# A Greasy Ring Among Lysines: Swapping Side Chains Against an L7Ae-like Protein

Picture a phenylalanine sitting out on a protein's surface, its ring exposed, with lysines for neighbours. That ring is the landmark of today's site. The target is the 50S ribosomal protein L7Ae-like protein from a Cloacimonadota bacterium, and proteins of the L7Ae family are known for binding RNA. The binder is a minibinder of 72 residues.

Target sequence: MEAELTRKIINLMQFARKAGKLIAGTDACLRELNSRGLRLIVIASDTAERSVARMEAAARLALGNTGVTRISSQLELSAALGVPITGIYGITDKQFATRMLEYHSGIAKVEEPSANKST

Starting binder: NNYNSQVKFFKYLYKIFKKLMKKKGLEEELEIFSIQFKELMKELKEVKDDDDKADEIFDKLDKLFNIIAELL

Here is the predicted structure of the unmutated complex.
């Protein structure tokens, strides 16, 4: 169940990369976040917490509604995407990001950027 | 509406993949892709009120798009 939902998110990331809508790497994601913005930041669960905190803080300060989610591992994500090992990925497209978040809500509770409320 | 949300996403993805296939000159494959996509979307309409059957069709759509992604 949880592993299946994670595989679906990874598959969407593969589609996003083919479509030119995925950015890999912390510095690249920070640059994009500060210029055109990101719709979702996907962070490998084994990413160093200092890098995670830096990225989450940047997402809270950025304009727009950038989601942040934690899944999988650096090895699994980088291997699936055919990129050098890294822990932080950015999704630039709203439709991909929305679909990924729908799957992620089925795995675990989503850490919302800057928002702490109930609906 | 999870069904409506997924339908909307696959239609969006179809538009993107068609553009990519045209850019790569995959015209024969695009013709087959279009026929298969349209058939699956037709089947999906017929089962919109049956979550289990709809999920089966969504899985077939995932598989179809994965096959096309290998060509891109």
């Amino acid at each position: 169940m949880e592993a299946e939902l994670t595989r679906k998110i990874i598959n969407l990331m593969q589609f996003a990369r083919k479509a030119g809508k995925l950015i890999a790497g912390t510095d690249a994601c920070l640059r994009e976040l500060n210029s055109r913005g990101l719709r979702l930041i996907v962070i490998a669960s084994d990413t160093a917490e200092r890098s995670v905190a830096r990225m989450e803080a940047a997402a809270r300060l950025a304009l727009g509604n950038t989601g942040v989610t934690r899944i999988s591992s650096q090895l699994e994500l980088s291997a699936a995407l055919g990129v050098p090992i890294t822990g932080i990925y950015g999704i630039t497209d709203k439709q991909f990001a929305t679909r990924m978040l729908e799957y992620h809500s089925g795995i675990a509770k989503v850490e919302e950027p800057s928002a702490n409320k109930s609906t | 509406n999870n069904y409506n949300s997924q339908v909307k996403f696959f239609k969006y993805l179809y538009k993107i993949f068609k553009k990519l296939m045209k850019k790569k000159g995959l015209e024969e494959e695009l013709e087959i892709f279009s026929i298969q996509f349209k058939e699956l979307m037709k089947e999906l309409k017929e089962v919109k009120d049956d979550d289990d059957k709809a999920d089966e069709i969504f899985d077939k759509l995932d598989k179809l798009f994965n096959i096309i992604a290998e060509l891109l």

Now we can use numbers. The exposed ring is the target's F15. A second aromatic, the target's F96, lies on another helix, and around the two sit K8, N11, L12, K18, A19, D93, Q95, R99 and E102.

The binder brings two helices to this surface. From helix 1, F9, Y12, L13, I16 and F17 cover the two phenylalanines, while S5 and Q6 reach E102 and R99. From helix 3, F65, N66 and A69 close over F15, and D59 and D62 pair with K8.

A word on evidence: these effects come from computation, with a structure prediction model's interface score, not a lab assay, deciding each label. We make one swap per round, always on the template, meaning the best design so far.

## Round 1: I16→Y

We start in the middle of helix 1, where the binder's I16 becomes tyrosine. This swap is predicted to weaken binding severely, so the template stays as it is.

In the template, I16 rests against the target's F96, one greasy surface on another. With Y16, the model offers no pose it trusts, so there are no new contacts to read. A likely reason is size: tyrosine is bulkier than isoleucine and carries a polar hydroxyl into an oily spot.

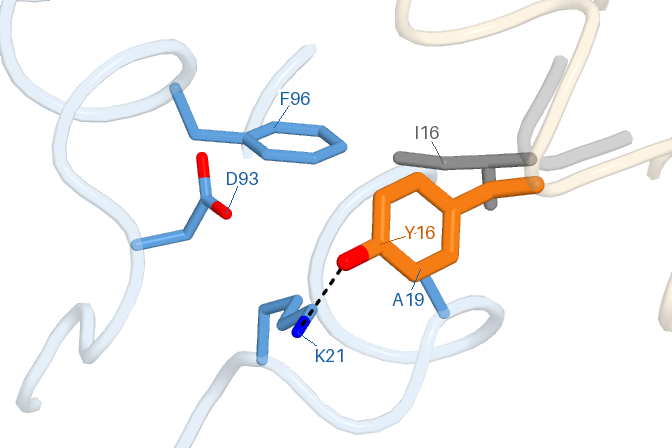
I16→Y in close-up, with the old side chain in gray, the new one in orange, and the target's A19, K21, D93 and F96 in blue. In every panel, a dashed line is a polar contact in that particular model; the description keeps to bonds found in a majority of the models.

## Round 2: S5→F

Near the start of helix 1, the binder's S5 becomes phenylalanine. The variant underperforms the template in silico, by a plain margin, and is set aside.

S5 makes a hydrogen bond to the target's E102. F5 still touches E102, but now it merely leans on it. Phenylalanine's side chain can't hydrogen bond as serine's does, so the swap probably trades a good polar partner for a poor greasy one. An acid has little use for a bare ring.

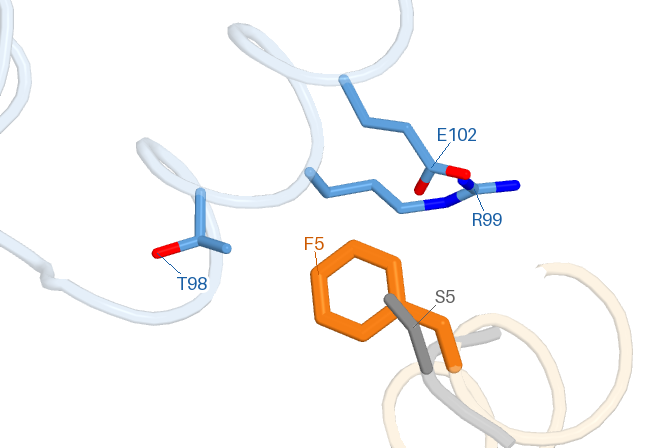
S5→F in close-up, with the target's T98, R99 and E102.

## Round 3: Y12→N

Still on helix 1, the binder's Y12 becomes asparagine. Predicted affinity falls steeply, and the template holds.

Y12 does two jobs. It hydrogen bonds to the target's D93, and it lies against D93, Q95 and F96. For N12, the model again settles on no dependable pose. Asparagine is polar but small and has no ring, so the loss of aromatic surface is the probable cost.

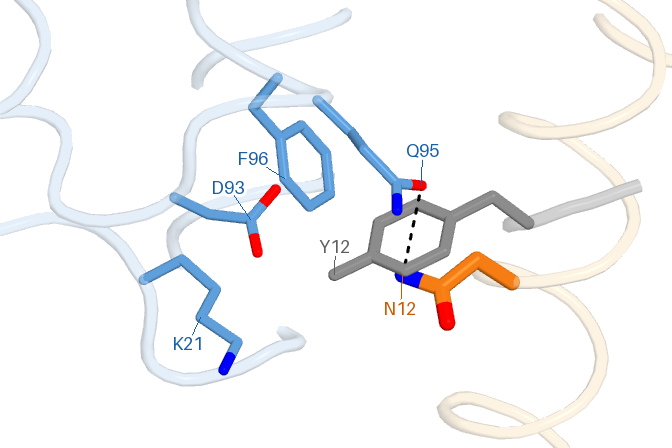
Y12→N in close-up, with the target's K21, D93, Q95 and F96.

## Round 4: Q6→G

Next door to S5, the binder's Q6 becomes glycine, which removes the side chain altogether. This swap is predicted to strengthen binding, and G6 enters the template.

That should puzzle you. Q6 both hydrogen bonds to the target's R99 and packs against it, while G6 hardly meets R99 at all. Glycine also tends to loosen helices. The contacts don't explain the gain. The most we can infer is that the glutamine's hold on R99 was worth little in this model.

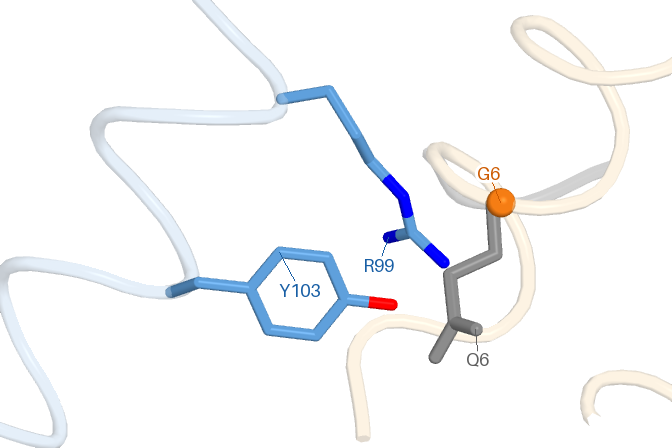
Q6→G in close-up, with the target's R99 and Y103.

## Round 5: L72→A

Now to the binder's last residue, in the loop after helix 3, where L72 becomes alanine. The variant scores below the template, so leucine stays.

L72 makes only slight contact with the target's K18. In the variant, the backbone of A72 hydrogen bonds to K18, and the binder's F17 comes to lie against K18 too. On paper, that's more contact, yet the prediction is worse. The contacts don't account for it, though the loss of leucine's greasy bulk may play a part.

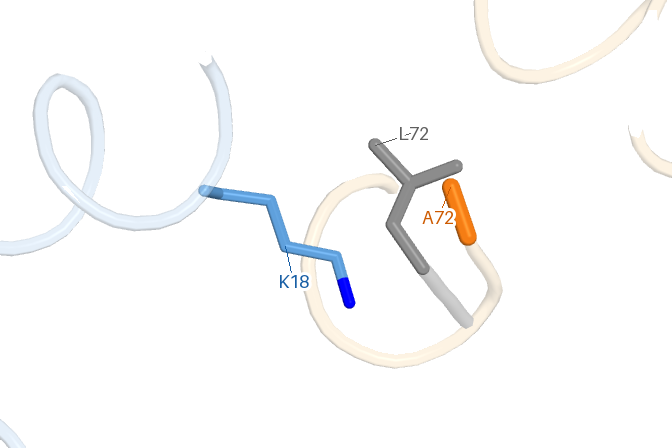
L72→A in close-up, with the target's K18.

## Round 6: F17→L

Back on helix 1, the binder's F17 becomes leucine. This is predicted to be strongly harmful, and F17 remains in the template.

F17 packs against the target's F15, our landmark ring. L17 holds no lasting contact with the target, and the binder's N66, across on helix 3, loses its packing on F15 as well. Leucine is greasy enough, but it is smaller and has no ring. The inference is that this place needs aromatic bulk, not just oiliness.

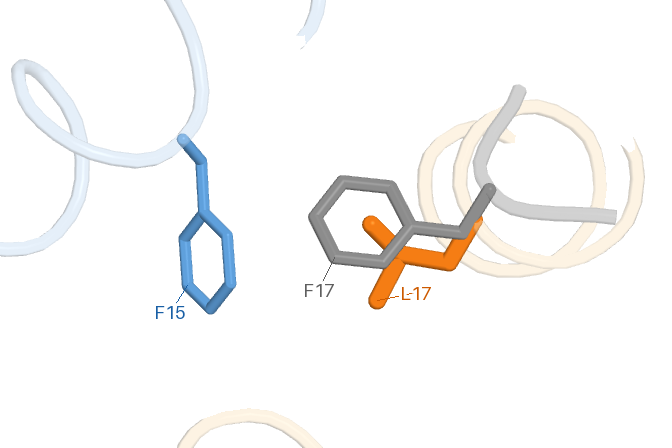
F17→L in close-up, with the target's F15.

## Round 7: F9→Y

Two turns up helix 1, the binder's F9 becomes tyrosine, which adds a single hydroxyl. Predicted affinity drops sharply, and the swap is not kept.

F9 nestles among the target's L12, Q95, F96 and R99. With Y9, the model commits to no clear arrangement, so we can't trace what goes missing. The ring itself is still there, so the suspicion falls on the added polar group, which may have no comfortable place in this mostly greasy patch.

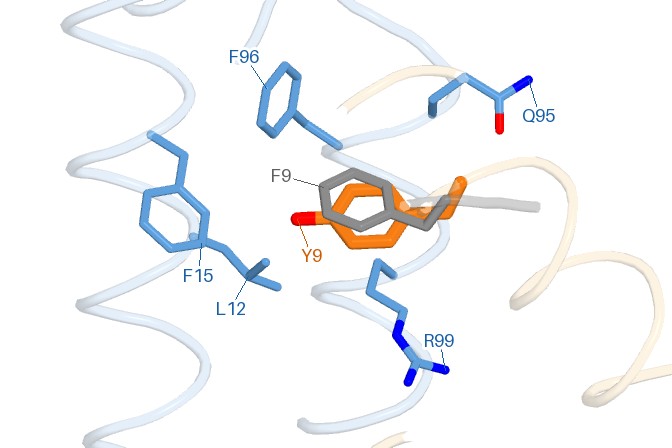
F9→Y in close-up, with the target's L12, F15, Q95, F96 and R99.

## Round 8: D62→E

Over to helix 3, where the binder's D62 becomes glutamate: same charge, longer side chain. The variant outperforms the template in silico, and E62 is carried forward.

D62 forms a salt bridge with the target's K8. E62 keeps that bridge, adds one to R7, and packs against N11. The extra length plausibly lets the same negative charge reach more of a positively charged neighbourhood.

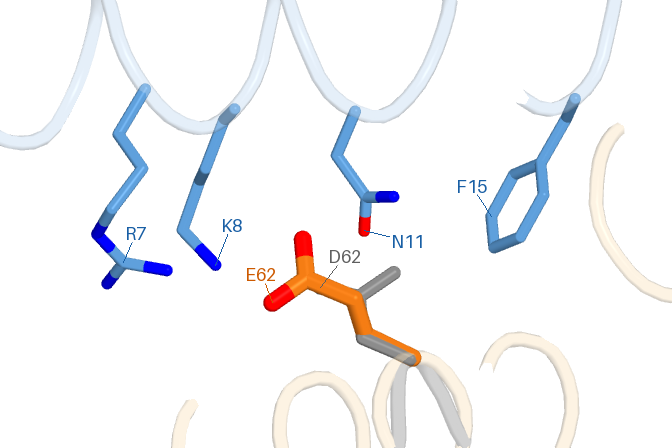
D62→E in close-up, with the target's R7, K8, N11 and F15.

## Round 9: F9→L

We return to the binder's F9, this time swapping it for leucine. It is predicted to be harmful, plainly so, and the template keeps its phenylalanine.

L9 still packs on the target's Q95, F96 and R99, but it loses L12. There are ripples too. The binder's F17 moves from F15 to K18, A69 lets go of F15, and N2 picks up a contact with E102. Leucine is smaller than phenylalanine and lacks the ring, so it probably fills this pocket less well.

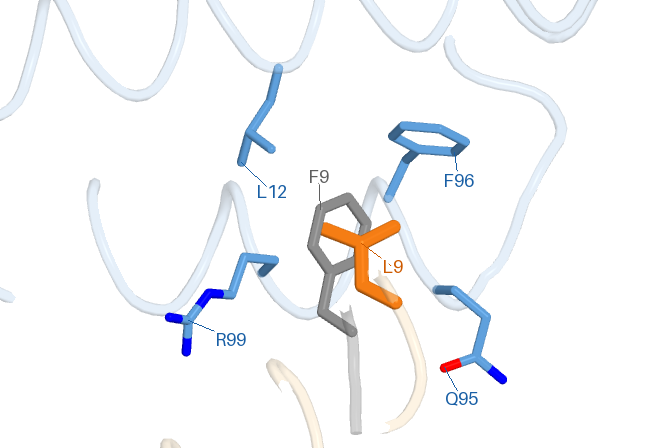
F9→L in close-up, with the target's L12, Q95, F96 and R99.

## Round 10: L13→F

One turn along helix 1, the binder's L13 becomes phenylalanine. The variant scores far below the template and goes no further.

Here the residue's own contacts look unchanged: L13 and F13 both pack on the target's F15 and F96. The difference is next door, where the binder's F17 loses its packing on F15. A fair inference is crowding, with the larger ring at 13 taking room that F17 needs.

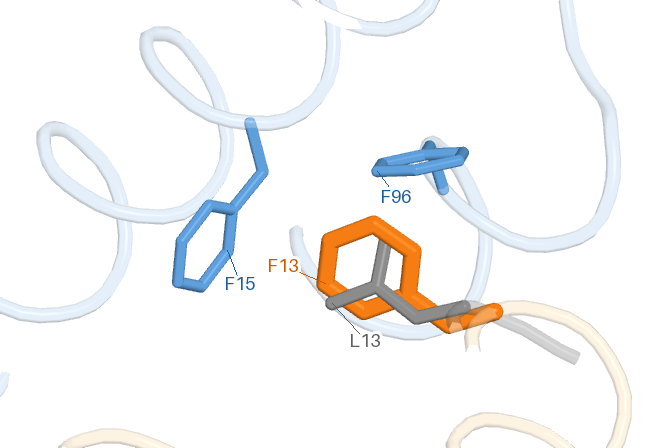
L13→F in close-up, with the target's F15 and F96.

## Round 11: M21→L

Further down helix 1, the binder's M21 becomes leucine. This swap is predicted to be helpful, and L21 joins G6 and E62 in the template.

Neither M21 nor L21 has a steady contact with the target, so the interface offers no explanation. If there is a cause, it may lie inside the binder: leucine is a comfortable helix residue and could steady the fold. That remains a guess.

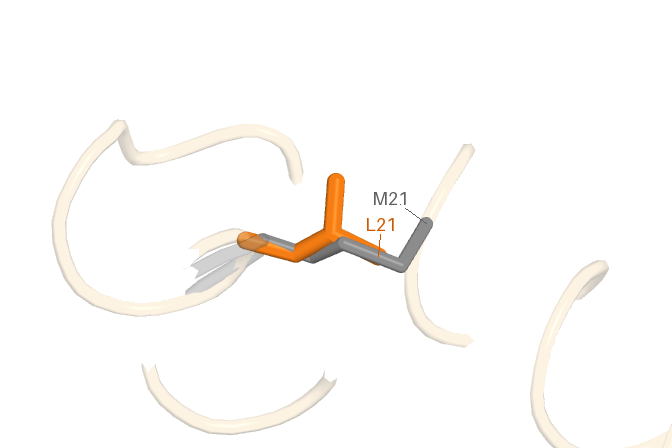
M21→L in close-up, where no target residue is close enough to be drawn.

## Round 12: E62→Q

Helix 3 again, where the binder's E62 becomes glutamine: nearly the same shape, but no charge. Predicted affinity falls, and glutamate stays.

In the current template, E62 pairs with the target's K8 and packs on N11. Q62 hydrogen bonds to N11, but the salt bridge is gone. With size almost constant, the lost negative charge is the natural suspect beside a lysine.

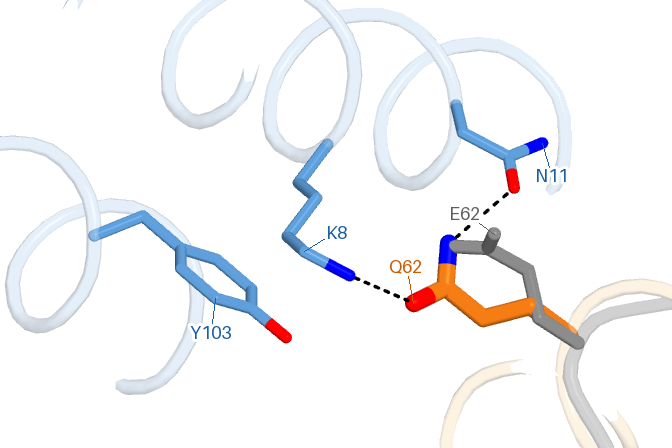
E62→Q in close-up, with the target's K8, N11 and Y103.

## Round 13: L13→F

The binder's L13 becomes phenylalanine once more, now with L21 in the template. The variant is again predicted to weaken binding by a wide margin, and L13 stays.

The pattern repeats. F13 packs on the target's F15 and F96 just as L13 does, while the binder's F17 leaves F15, this time for K18. E62 also loses its packing on N11. Crowding by the larger ring remains the simplest reading.

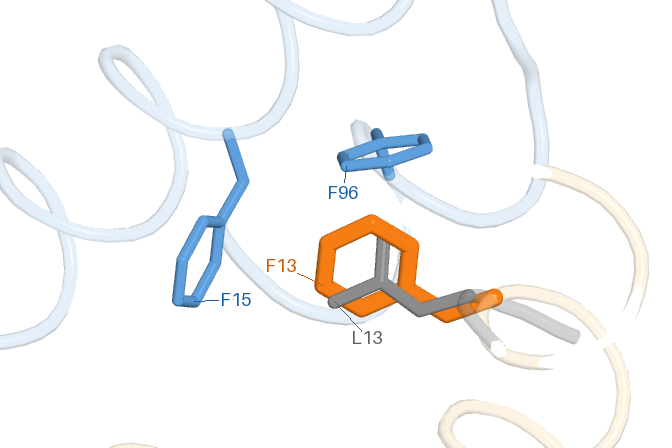
L13→F in close-up on the newer template, with the target's F15 and F96.

## Round 14: L20→F

Towards the far end of helix 1, the binder's L20 becomes phenylalanine. It underperforms the template in silico, and leucine is retained.

L20 only grazes the target's K18 and A19. F20 packs properly on A19, which sounds like progress, but the binder's E62 loses its packing on N11. Perhaps the added bulk costs more elsewhere than it earns here. A new contact isn't automatically a profit.

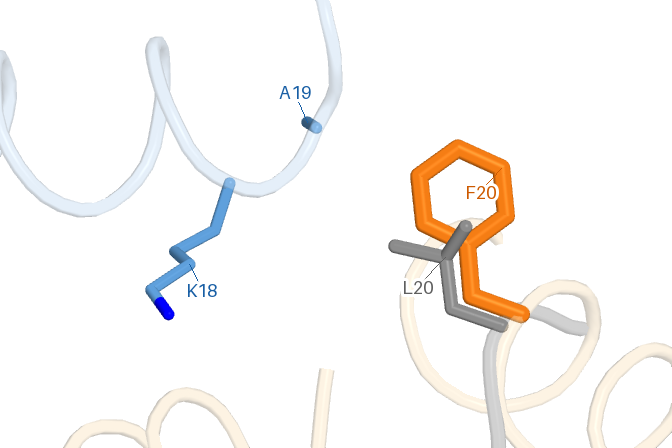
L20→F in close-up, with the target's K18 and A19.

## Round 15: F65→R

On helix 3, the binder's F65 becomes arginine. The prediction is heavily unfavourable, and the template is untouched.

F65 packs on the target's F15. For R65, the model finds no arrangement it can stand behind. Arginine puts a positive charge where a greasy ring sat, on a surface already rich in lysine and arginine, so charge is the likely trouble.

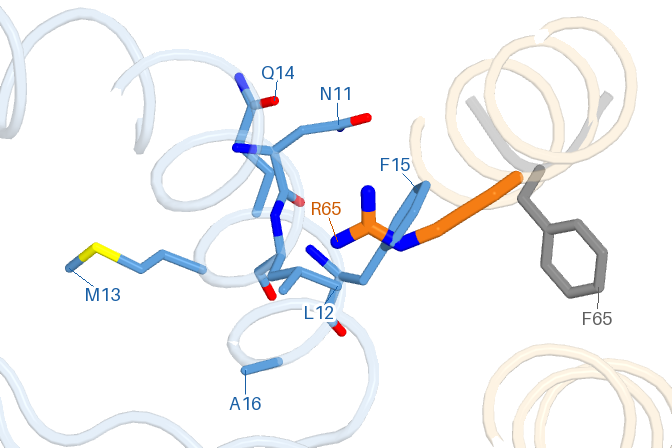
F65→R in close-up, the variant laid onto the earlier design's pose, with the target's N11, L12, M13, Q14, F15 and A16.

## Round 16: F65→M

Same position, gentler change: the binder's F65 becomes methionine. This one is predicted to be harmless, level with the template, which therefore keeps F65.

M65 packs on the target's F15 just as F65 does, and the binder's I16 gains a contact with F96. Methionine is greasy and fairly large, which seems to be enough here. Unlike position 17, where leucine fails, this one doesn't appear to insist on a ring.

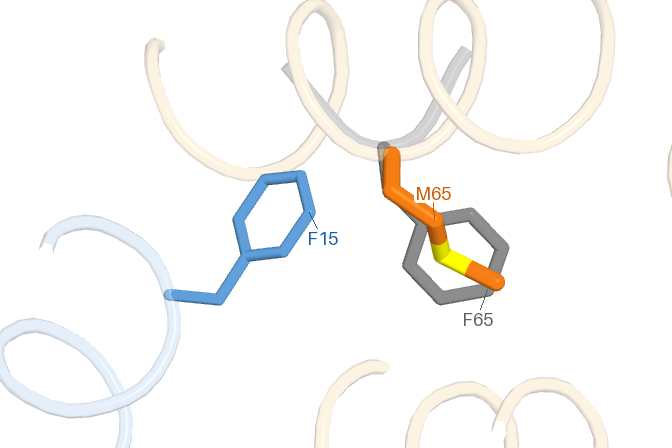
F65→M in close-up, with the target's F15.

## The design we end with

The best design carries three swaps: Q6→G, D62→E and M21→L. Together, they are predicted to bind far better than the start.

Final binder: NNYNSGVKFFKYLYKIFKKLLKKKGLEEELEIFSIQFKELMKELKEVKDDDDKADEIFDKLEKLFNIIAELL

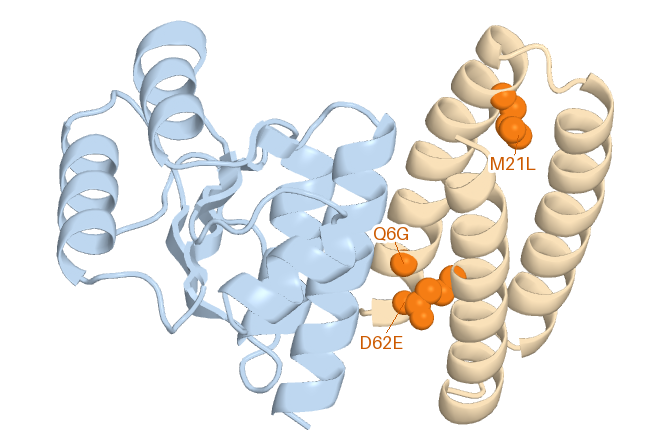
The whole final complex, with the target in pale blue, the binder in pale orange, and the side chains that differ from the start as orange spheres.

Its modelled interface keeps the original plan. The binder's F17, L13, F65, N66 and A69 surround the target's F15, while F9, Y12 and L13 cover F96. S5 now hydrogen bonds to both R99 and E102, and I16 sits on A19.

## What this target wants from a binder

First, respect the two exposed rings. Near F15, the predictions favor phenylalanine at binder position 17, where leucine does badly. Position 65 tolerates phenylalanine or methionine, but not arginine. Near F96, they favor phenylalanine at 9, over both tyrosine and leucine, and tyrosine over asparagine at 12.

Second, mind the space. Position 13 wants leucine, and a bigger ring there fails on both templates tried. At 16, isoleucine is favored over tyrosine; at 20, leucine over phenylalanine.

Third, match the charges. Opposite K8, position 62 wants a negative charge on a long side chain: glutamate beats aspartate and glutamine. Opposite E102, position 5 does better with a small polar serine than with a greasy ring.

Finally, keep some doubt. The gains from glycine at 6 and leucine at 21, and the preference for leucine over alanine at 72, aren't explained by contacts. Avoid polar or charged intrusions into the greasy patch, avoid extra bulk where rings already crowd, and don't count contacts as if each were worth the same.